# Antibody Fv design against a Bacteroidota glycosyl hydrolase family 36 C-terminal domain-containing protein

The starting design is an antibody Fv that sits across a strand and neighbouring helices and loops of its target, a glycosyl hydrolase family 36 C-terminal domain-containing protein from Bacteroidota. All structures and binding effects here are computed, not measured, and may be mistaken.

Target sequence: MDLWRGGNIANKASKLVDNLDLGQFVNKIGDYEVYENGEVFYRTMSKEHYEELLKTGRMIGTGETTTSPTRAFSESYEGYLVQFKMKRGTIDELKLIGVTDGNPLVKRLFGKMPMNSEVAGNWSKSKARFKVETLRTTNSKQVNIALGQGEALNIFNNNIIEYQLIKIIKK

Starting design: VH: QVQLVESGPGRVKPSQTLSLTCTVSGDSIDIDNYQWNWIRQPAGKELEWIGRIARFGRTKYNPSLKSRVTISVDRSKNEFSLTLNSVTAADTAVYFCGRGAFNGVIVYWGQGTLVTVSS VL: AIQMTQSPSTLSASVGDRVTITCRASQDISLRLAWYQQKPGKAPKLLIYDAGLLQSGVPTRFSGSGSGTEFTLTISSLQPDDFASYYCQQRYSYRTFGRGTKVEIK

The two are predicted to dock like this:
């Protein structure tokens, strides 16, 4: 069972809408929230990577470079929790180069895409990996988009409208 | 070395439009990586952020001024500008332009230019 | 709009003193607060961003702390160059400056 309570949850904004001047809520794609003025992604990163983001306006890749549609998932990691406001259409651009590990939740929420196992070489240089993760606080599943270190990360970085550091998480 | 210089009239009559230009030297105007701000300060009072223009040409304005403010960029002249309509004596201030980092904090400031609104 | 309450409005201190300036936000602004220094007739200078991150070239005697609604700027040992006005600015929703704290020689 998805963490959705029927179809209504797919169209309901989270109560934790932060202050990126997002405008009216439009819909969700998976759990990623789409607003009039942008699409919202979360990632907790190291201090060093946050400092590089400040310097360059671009996110540094780490192996998988996983983003989260929810603040709550990213709060489970130690580091600098960043909320990104992305250009409208970013999720669709990432879907065009998307790969899946075969979990049917990805197909249901994002549509059909090639298997990760079918990518020549390493997916991280050319694809976005749509992977199912468990939100530890609710034990519910969500699909996270991993950007890797190549084309998907470039798409993401070229589409950042703005970002905010919303919490430093210590454990 | 990046420098910002404000220019425009020192005096504007009430109900008229205040227009200021910030000329940027030492670097090109880059709205993809920087935010381009206007800030003002009445004599002896606190700073007031007016607004900024940023990536994709997106603008953000102080809600108290939004109905009267336009910020625009002219890449060919390496300038950005402020237009403030329907001014009153309350708009008398030193006006600063500023280049903000991508996260919006303003590192490079102009020297400021005094604009007096009077008959 | 988010109100920023800055205290004290004026502070008298001597060289070598530890100086603490407080800024309170009318709502939770997370870490989205900056501190600026301004001398008469000059543009402001960025000191601290994201509540506690020191801007490049700013002396280490300056530090910032806090999150949510309450923030502090501390000067560990006041120097002659530090007599100035100090402003906090929130960047959570639009931008709002505090009213400033003037640090004067005692």
């Amino acid at each position: 069972m998805d963490l959705w309570r029927g179809g209504n949850i797919a169209n309901k904004a989270s109560k934790l809408v932060d202050n990126l001047d997002l405008g009216q809520f439009v819909n969700k794609i998976g759990d990623y929230e789409v607003y009039e003025n942008g699409e919202v992604f979360y990632r907790t990163m190291s201090k060093e990577h946050y400092e590089e983001l400040l310097k360059t306006g671009r996110m540094i890749g780490t192996g998988e470079t996983t983003t989260s549609p929810t603040r709550a998932f990213s709060e489970s990691y130690e580091g600098y929790l960043v909320q990104f406001k992305m250009k409208r259409g970013t999720i669709d651009e990432l879907k065009l180069i998307g790969v899946t590990d075969g979990n049917p939740l990805v197909k249901r929420l994002f549509g059909k895409m090639p298997m990760n196992s079918e990518v020549a070489g390493n997916w991280s240089k050319s694809k976005a990996r749509f992977k199912v993760e468990t939100l530890r606080t609710t034990n519910s599943k969500q699909v996270n988009i991993a950007l890797g270190q190549g084309e998907a990360l470039n798409i993401f970085n070229n589409n950042i409208i703005e970002y905010q550091l919303i919490k430093i998480i210590k454990k | 070395q990046v420098q910002l210089v404000e220019s425009g009239p020192g005096r504007v009559k009430p109900s008229q439009t205040l227009s200021l230009t910030c000329t940027v030297s030492g670097d090109s105007i880059d709205i993809d990586n920087y935010q381009w701000n206007w800030i003002r300060q009445p004599a002896g009072k606190e700073l007031e952020w007016i607004g900024r223009i940023a990536r994709f040409g997106r603008t953000k304005y102080n809600p108290s001024l939004k109905s009267r403010v336009t910020i625009s960029v002219d890449r060919s002249k390496n300038e950005f500008s402020l237009t403030l309509n329907s001014v009153t004596a309350a708009d008398t201030a030193v006006y600063f332009c500023g280049r903000g980092a991508f996260n919006g904090v303003i590192v490079y400031w102009g020297q400021g230019t005094l604009v007096t609104v009077s008959s | 709009a988010i109100q920023m309450t800055q205290s004290p409005s004026t502070l008298s201190a001597s060289v070598g003193d530890r100086v603490t300036i407080t800024c309170r936000a009318s709502q939770d602004i997370s870490l989205r607060l900056a501190w600026y220094q301004q001398k008469p007739g000059k543009a402001p200078k960025l000191l601290i961003y994201d509540a506690g991150l020191l801007q490049s070239g700013v002396p280490t005697r300056f530090s910032g702390s806090g999150s949510g609604t309450e923030f502090t700027l501390t000067i560990s040992s006041l120097q002659p160059d530090d007599f100035a006005s100090y402003y906090c600015q929130q960047r959570y929703s639009y931008r709002t400056f505090g009213r400033g704290t003037k640090v004067e020689i005692k």

Binder residues are marked HC (heavy chain) or LC (light chain) and numbered sequentially along each chain. Unmarked residues belong to the target.

HC F102 lies against G57 and the stretch from I160 to Y163, with HC N103 beside it on L54 and Y163. HC R52 and HC K60 form salt bridges with E162. The light chain follows the strand from Q164 to K167, and also reaches Y50 and L54 on a helix and N19 on a loop.

1. LC R32W replaces an arginine that rests against Q164 and hydrogen-bonds to it. The mutant underperforms in silico, so the starting design remains the working design. No reliable pose emerges, but the rigid indole may fit poorly where a flexible polar chain meets the glutamine.

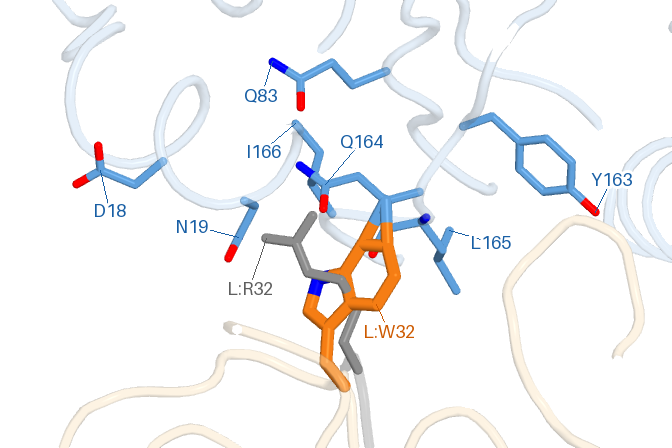
LC R32W near Q164, L165 and N19, with the old side chain in gray, the new one in orange and target residues in blue. Here and below, any dashes link polar atoms that lie close in one sampled model; the discussion ignores those that don't recur across predictions.

2. HC R55H is paired with LC Y94G. The arginine hydrogen-bonds to the backbone of N157 and I160, close to the like charge of target R58, while the tyrosine only grazes D21. Predicted affinity decreases sharply, and neither substitution is kept. The binder's placement is uncertain. Histidine may be too short for those backbone bonds, or glycine may loosen its loop.

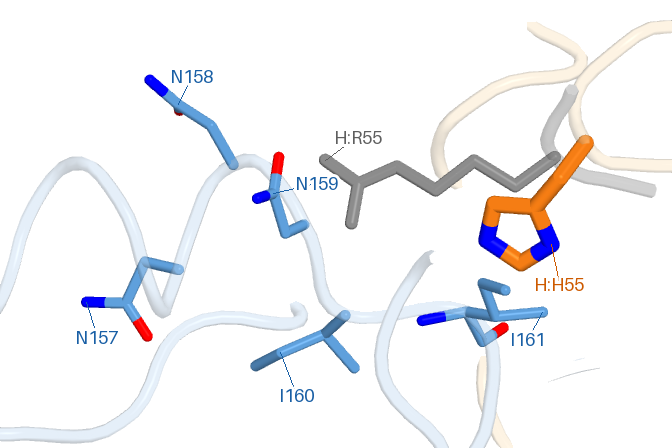
HC R55H beside the target stretch from N157 to I161.

3. HC Q35Y changes a residue with no stable target contact, and LC R32M removes the hydrogen-bond partner of Q164. The modelled interaction gets stronger, and this becomes the working design. HC Y35 hydrogen-bonds to the I161 backbone and leans on E162, while LC M32 touches N19 and Q164. The pose shifts: HC N33 and HC Y34 gain hydrogen bonds to the backbones of target N157 and K55, respectively, and HC N103 gains one to Y50. HC R55 loses its backbone bonds and HC F56 leaves K87. Tyrosine's longer reach may help seat CDR-H1, though neither substitution is tested alone.

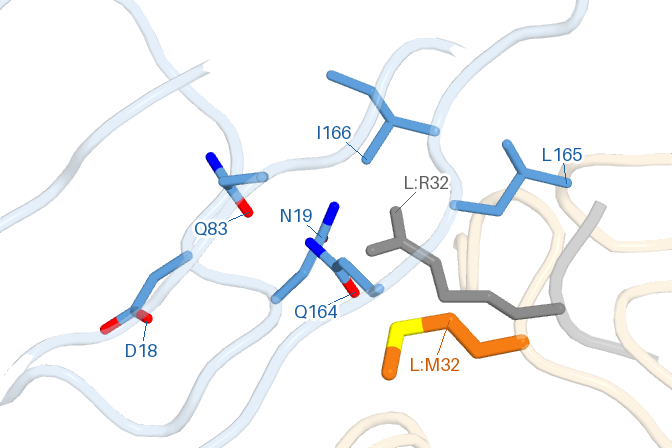
LC R32M with target N19, Q164 and I166.

4. This mutant combines HC N33Y, LC L31Y and LC Y92G. The asparagine hydrogen-bonds to the backbone of G57 and N157, the leucine contacts L165, and the tyrosine covers V17 and D18. The set is predicted to destabilize the complex severely and is dropped. Without a dependable pose the cause is unclear, although losing the compact asparagine's hydrogen bonds and the ring at LC 92 could both matter.

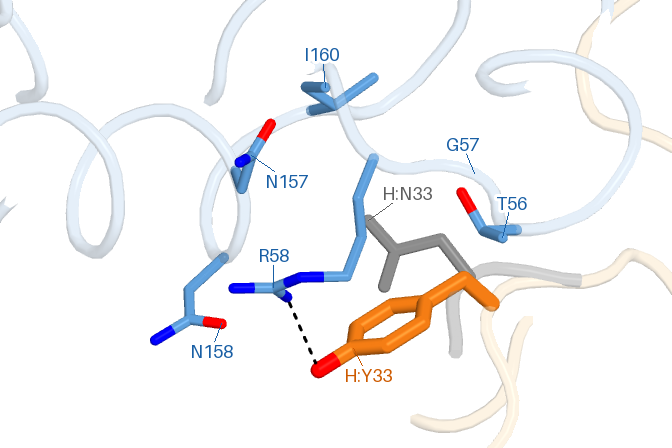
HC N33Y among target T56, G57, R58 and N157.

5. LC D50Y replaces an aspartate that hydrogen-bonds to target Y50 and lies against L165. A large decrease in predicted affinity follows, leaving the working design unchanged. The mutant cannot be placed with confidence. A short hydrogen-bond acceptor probably suits this spot, where a ring could crowd the helix and strand.

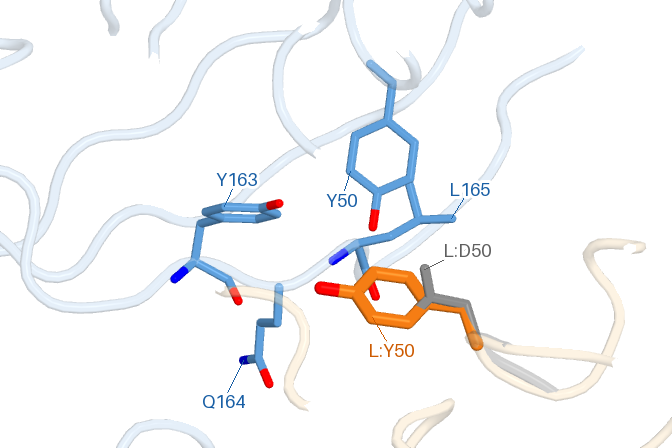
LC D50Y laid onto the earlier design's pose, near target Y50, Y163 and L165.

6. HC R55K and HC V107F alter residues that make no consistent contact, while LC M32R reverts the methionine lying on N19 and Q164. The mutant outperforms the working design in silico, and all three are carried forward. HC F107 now reaches L54, LC R32 lies along Q164, and HC K55 has no regular partner. HC N103 loses its bond to Y50. Better hydrophobic coverage of L54 is a plausible source of the gain, but the contributions cannot be separated.

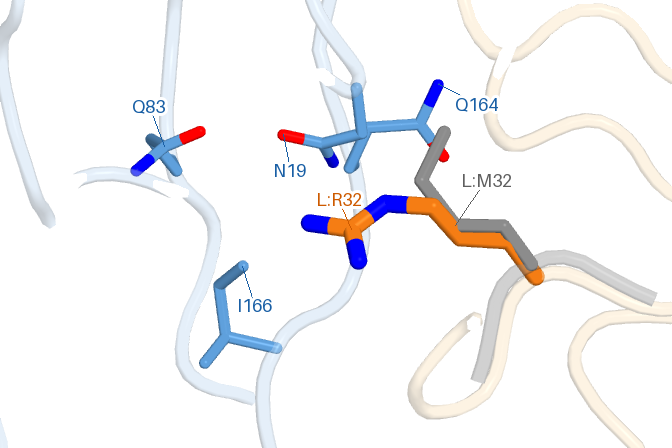
LC M32R next to target N19, Q83, Q164 and I166.

7. HC F102L exchanges a residue that contacts I160, I161 and Y163 and shares a backbone hydrogen bond with Y163. Predicted affinity increases, and the leucine joins the working design. It nestles against G57, I160 and Y163. A smaller, branched hydrophobe seems to fit this recess better than a flat ring, even without the backbone bond.

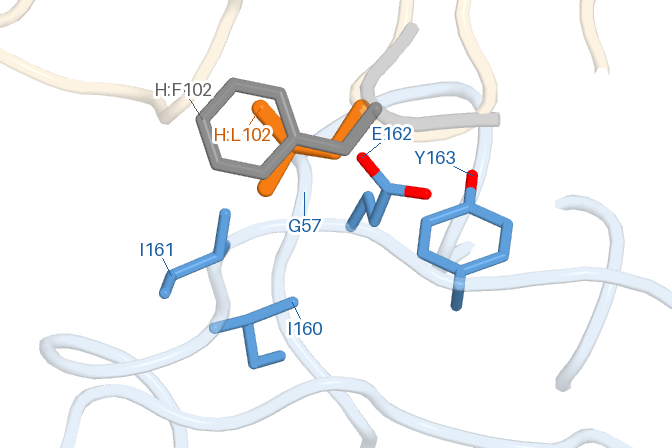
HC F102L with target G57, I160, I161 and Y163.

8. LC Y92F removes the hydroxyl from a tyrosine that covers D18 and N19 and hydrogen-bonds to the N19 backbone. The modelled interaction is about as strong as before, and tyrosine stays. Phenylalanine preserves the packing without the hydrogen bond, which suggests that the hydroxyl adds little.

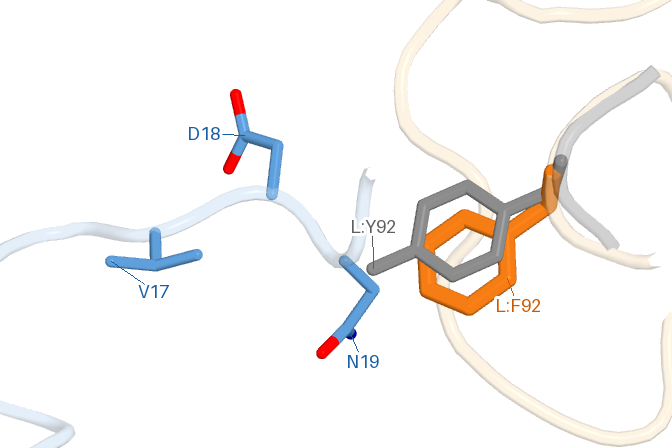
LC Y92F against target V17, D18 and N19.

9. HC L102F reverts the leucine on G57, I160 and Y163, and LC Y49W enlarges a framework residue that touches L54. Together they underperform by a wide margin in silico and are discarded. The binder adopts a different pose, with HC F102 on I161, E162 and Y163, and LC W49 on E51 and L54. Mutant 7 suggests that the reversion accounts for some of the loss, and the tryptophan's bulk may add to it.

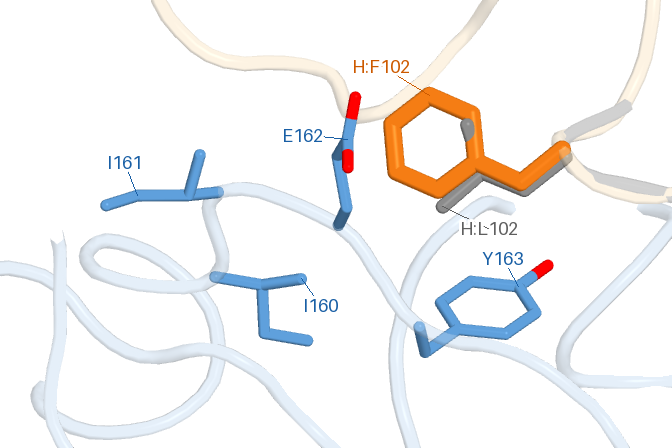
HC L102F by target I160 to Y163, with the old binder laid onto the new pose.

10. HC Y34F comes with LC G52I. The tyrosine rests on target K55 and hydrogen-bonds to its backbone, whereas the glycine has no lasting contact. Predicted affinity is essentially unchanged, and the pair is not adopted. HC F34 still lies on target K55, and LC I52 just brushes I168. Here too, the ring may matter more than its hydroxyl.

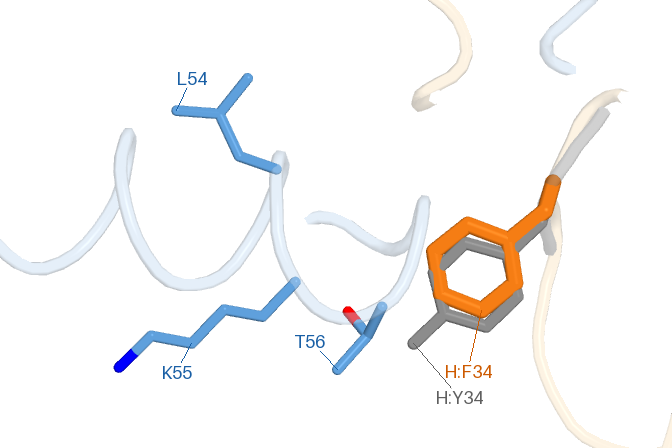
HC Y34F alongside target L54, K55 and T56.

11. HC N103Y puts a ring in place of the asparagine that contacts Y163. The modelled interaction gets much weaker, so asparagine is retained. No trustworthy pose is available to explain this, but the space near Y163 and the helix may be too tight for tyrosine.

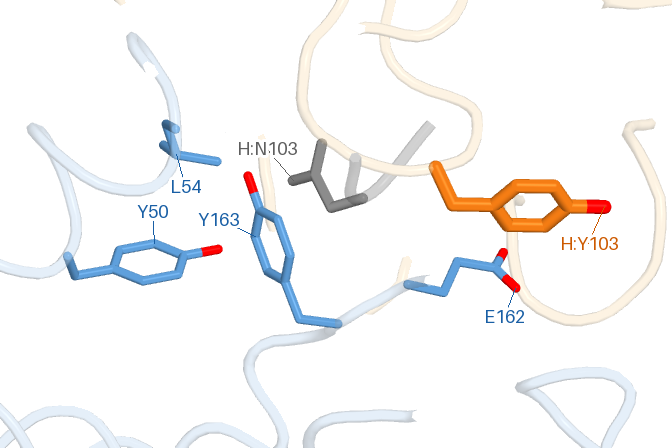
HC N103Y with target Y50, L54, E162 and Y163.

12. HC I31R and LC Y92H are made together. The isoleucine's backbone hydrogen-bonds to target R58, and the tyrosine engages D18 and N19. In silico the mutant is roughly level with the working design, which stays as it is. HC R31 keeps the backbone bond, which needs no particular side chain. LC H92 sits on D18 and hydrogen-bonds to its backbone, perhaps compensating for the lost N19 contacts.

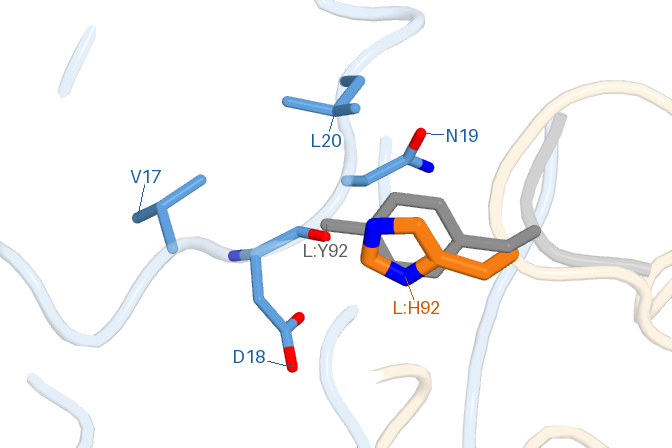
LC Y92H at the target loop from V17 to L20.

13. HC L102G deletes the side chain that meets G57, I160 and Y163. This is predicted to destabilize the complex, and leucine is kept. The glycine backbone hydrogen-bonds to Y163, HC R52 and HC K60 gain salt bridges with E162, and HC N103 bonds to Y50, but HC F107 comes off L54. The new polar contacts apparently fail to make up for the lost hydrophobic packing.

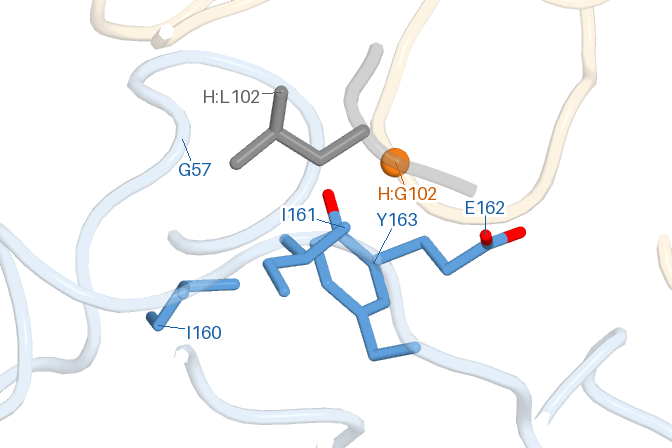
HC L102G near target G57, I160 and Y163.

14. HC N33F and HC Y34T change neighbours in CDR-H1. The asparagine hydrogen-bonds to the backbone of T56, G57 and N157, and the tyrosine holds target K55. Predicted affinity decreases steeply, and both are left out. HC F33 touches target G57 and R58 without those hydrogen bonds, and HC T34 makes no persistent contact. HC D32 also leaves T56, HC L102 leaves G57 and HC F107 leaves L54, although HC R52 gains a salt bridge with E162 and HC K60 meets D21. The original pair probably anchors the loop and helps position CDR-H3.

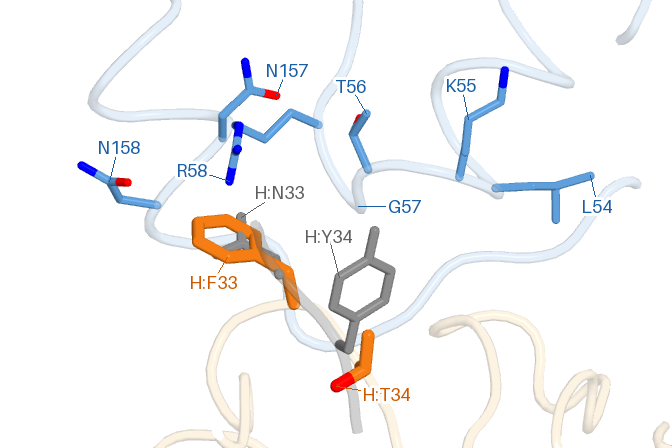
HC N33F and HC Y34T with target K55, T56, G57, R58 and N157.

The best design overall is mutant 7, which far outperforms the start in silico. It carries HC Q35Y, HC R55K, HC F102L and HC V107F with the original light chain, and its interface is predicted with confidence.

Final design: VH: QVQLVESGPGRVKPSQTLSLTCTVSGDSIDIDNYYWNWIRQPAGKELEWIGRIAKFGRTKYNPSLKSRVTISVDRSKNEFSLTLNSVTAADTAVYFCGRGALNGVIFYWGQGTLVTVSS VL: AIQMTQSPSTLSASVGDRVTITCRASQDISLRLAWYQQKPGKAPKLLIYDAGLLQSGVPTRFSGSGSGTEFTLTISSLQPDDFASYYCQQRYSYRTFGRGTKVEIK

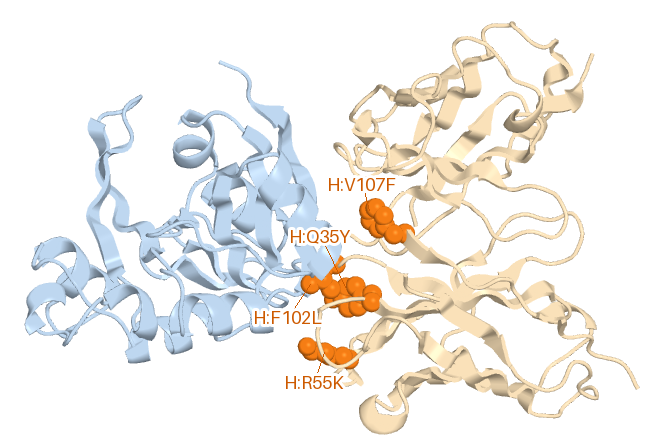
The whole final complex, with the target in pale blue, the binder in pale orange and the side chains that differ from the start as orange spheres.

The predictions favor a hydrophobic centre bordered by compact polar residues. At HC 102, leucine does better against G57, I160 and Y163 than either phenylalanine or glycine. L54 is covered by HC A101, HC F107 and LC Y49, while HC N33, HC Y34 and HC Y35 hydrogen-bond to the target backbone. Support for HC Y35 and HC F107 comes only from combined substitutions.

On the light chain, the models favor LC D50 facing target Y50. LC R32 engages E162 and Q164, though methionine there also appears in an improved mutant. The edge is more forgiving, with tyrosine, phenylalanine and histidine all appearing at LC 92 in comparable designs. The predictions argue against large aromatics at LC 32, LC 50 and HC 103, and probably at HC 33. They also discourage giving up central hydrophobic packing for extra salt bridges.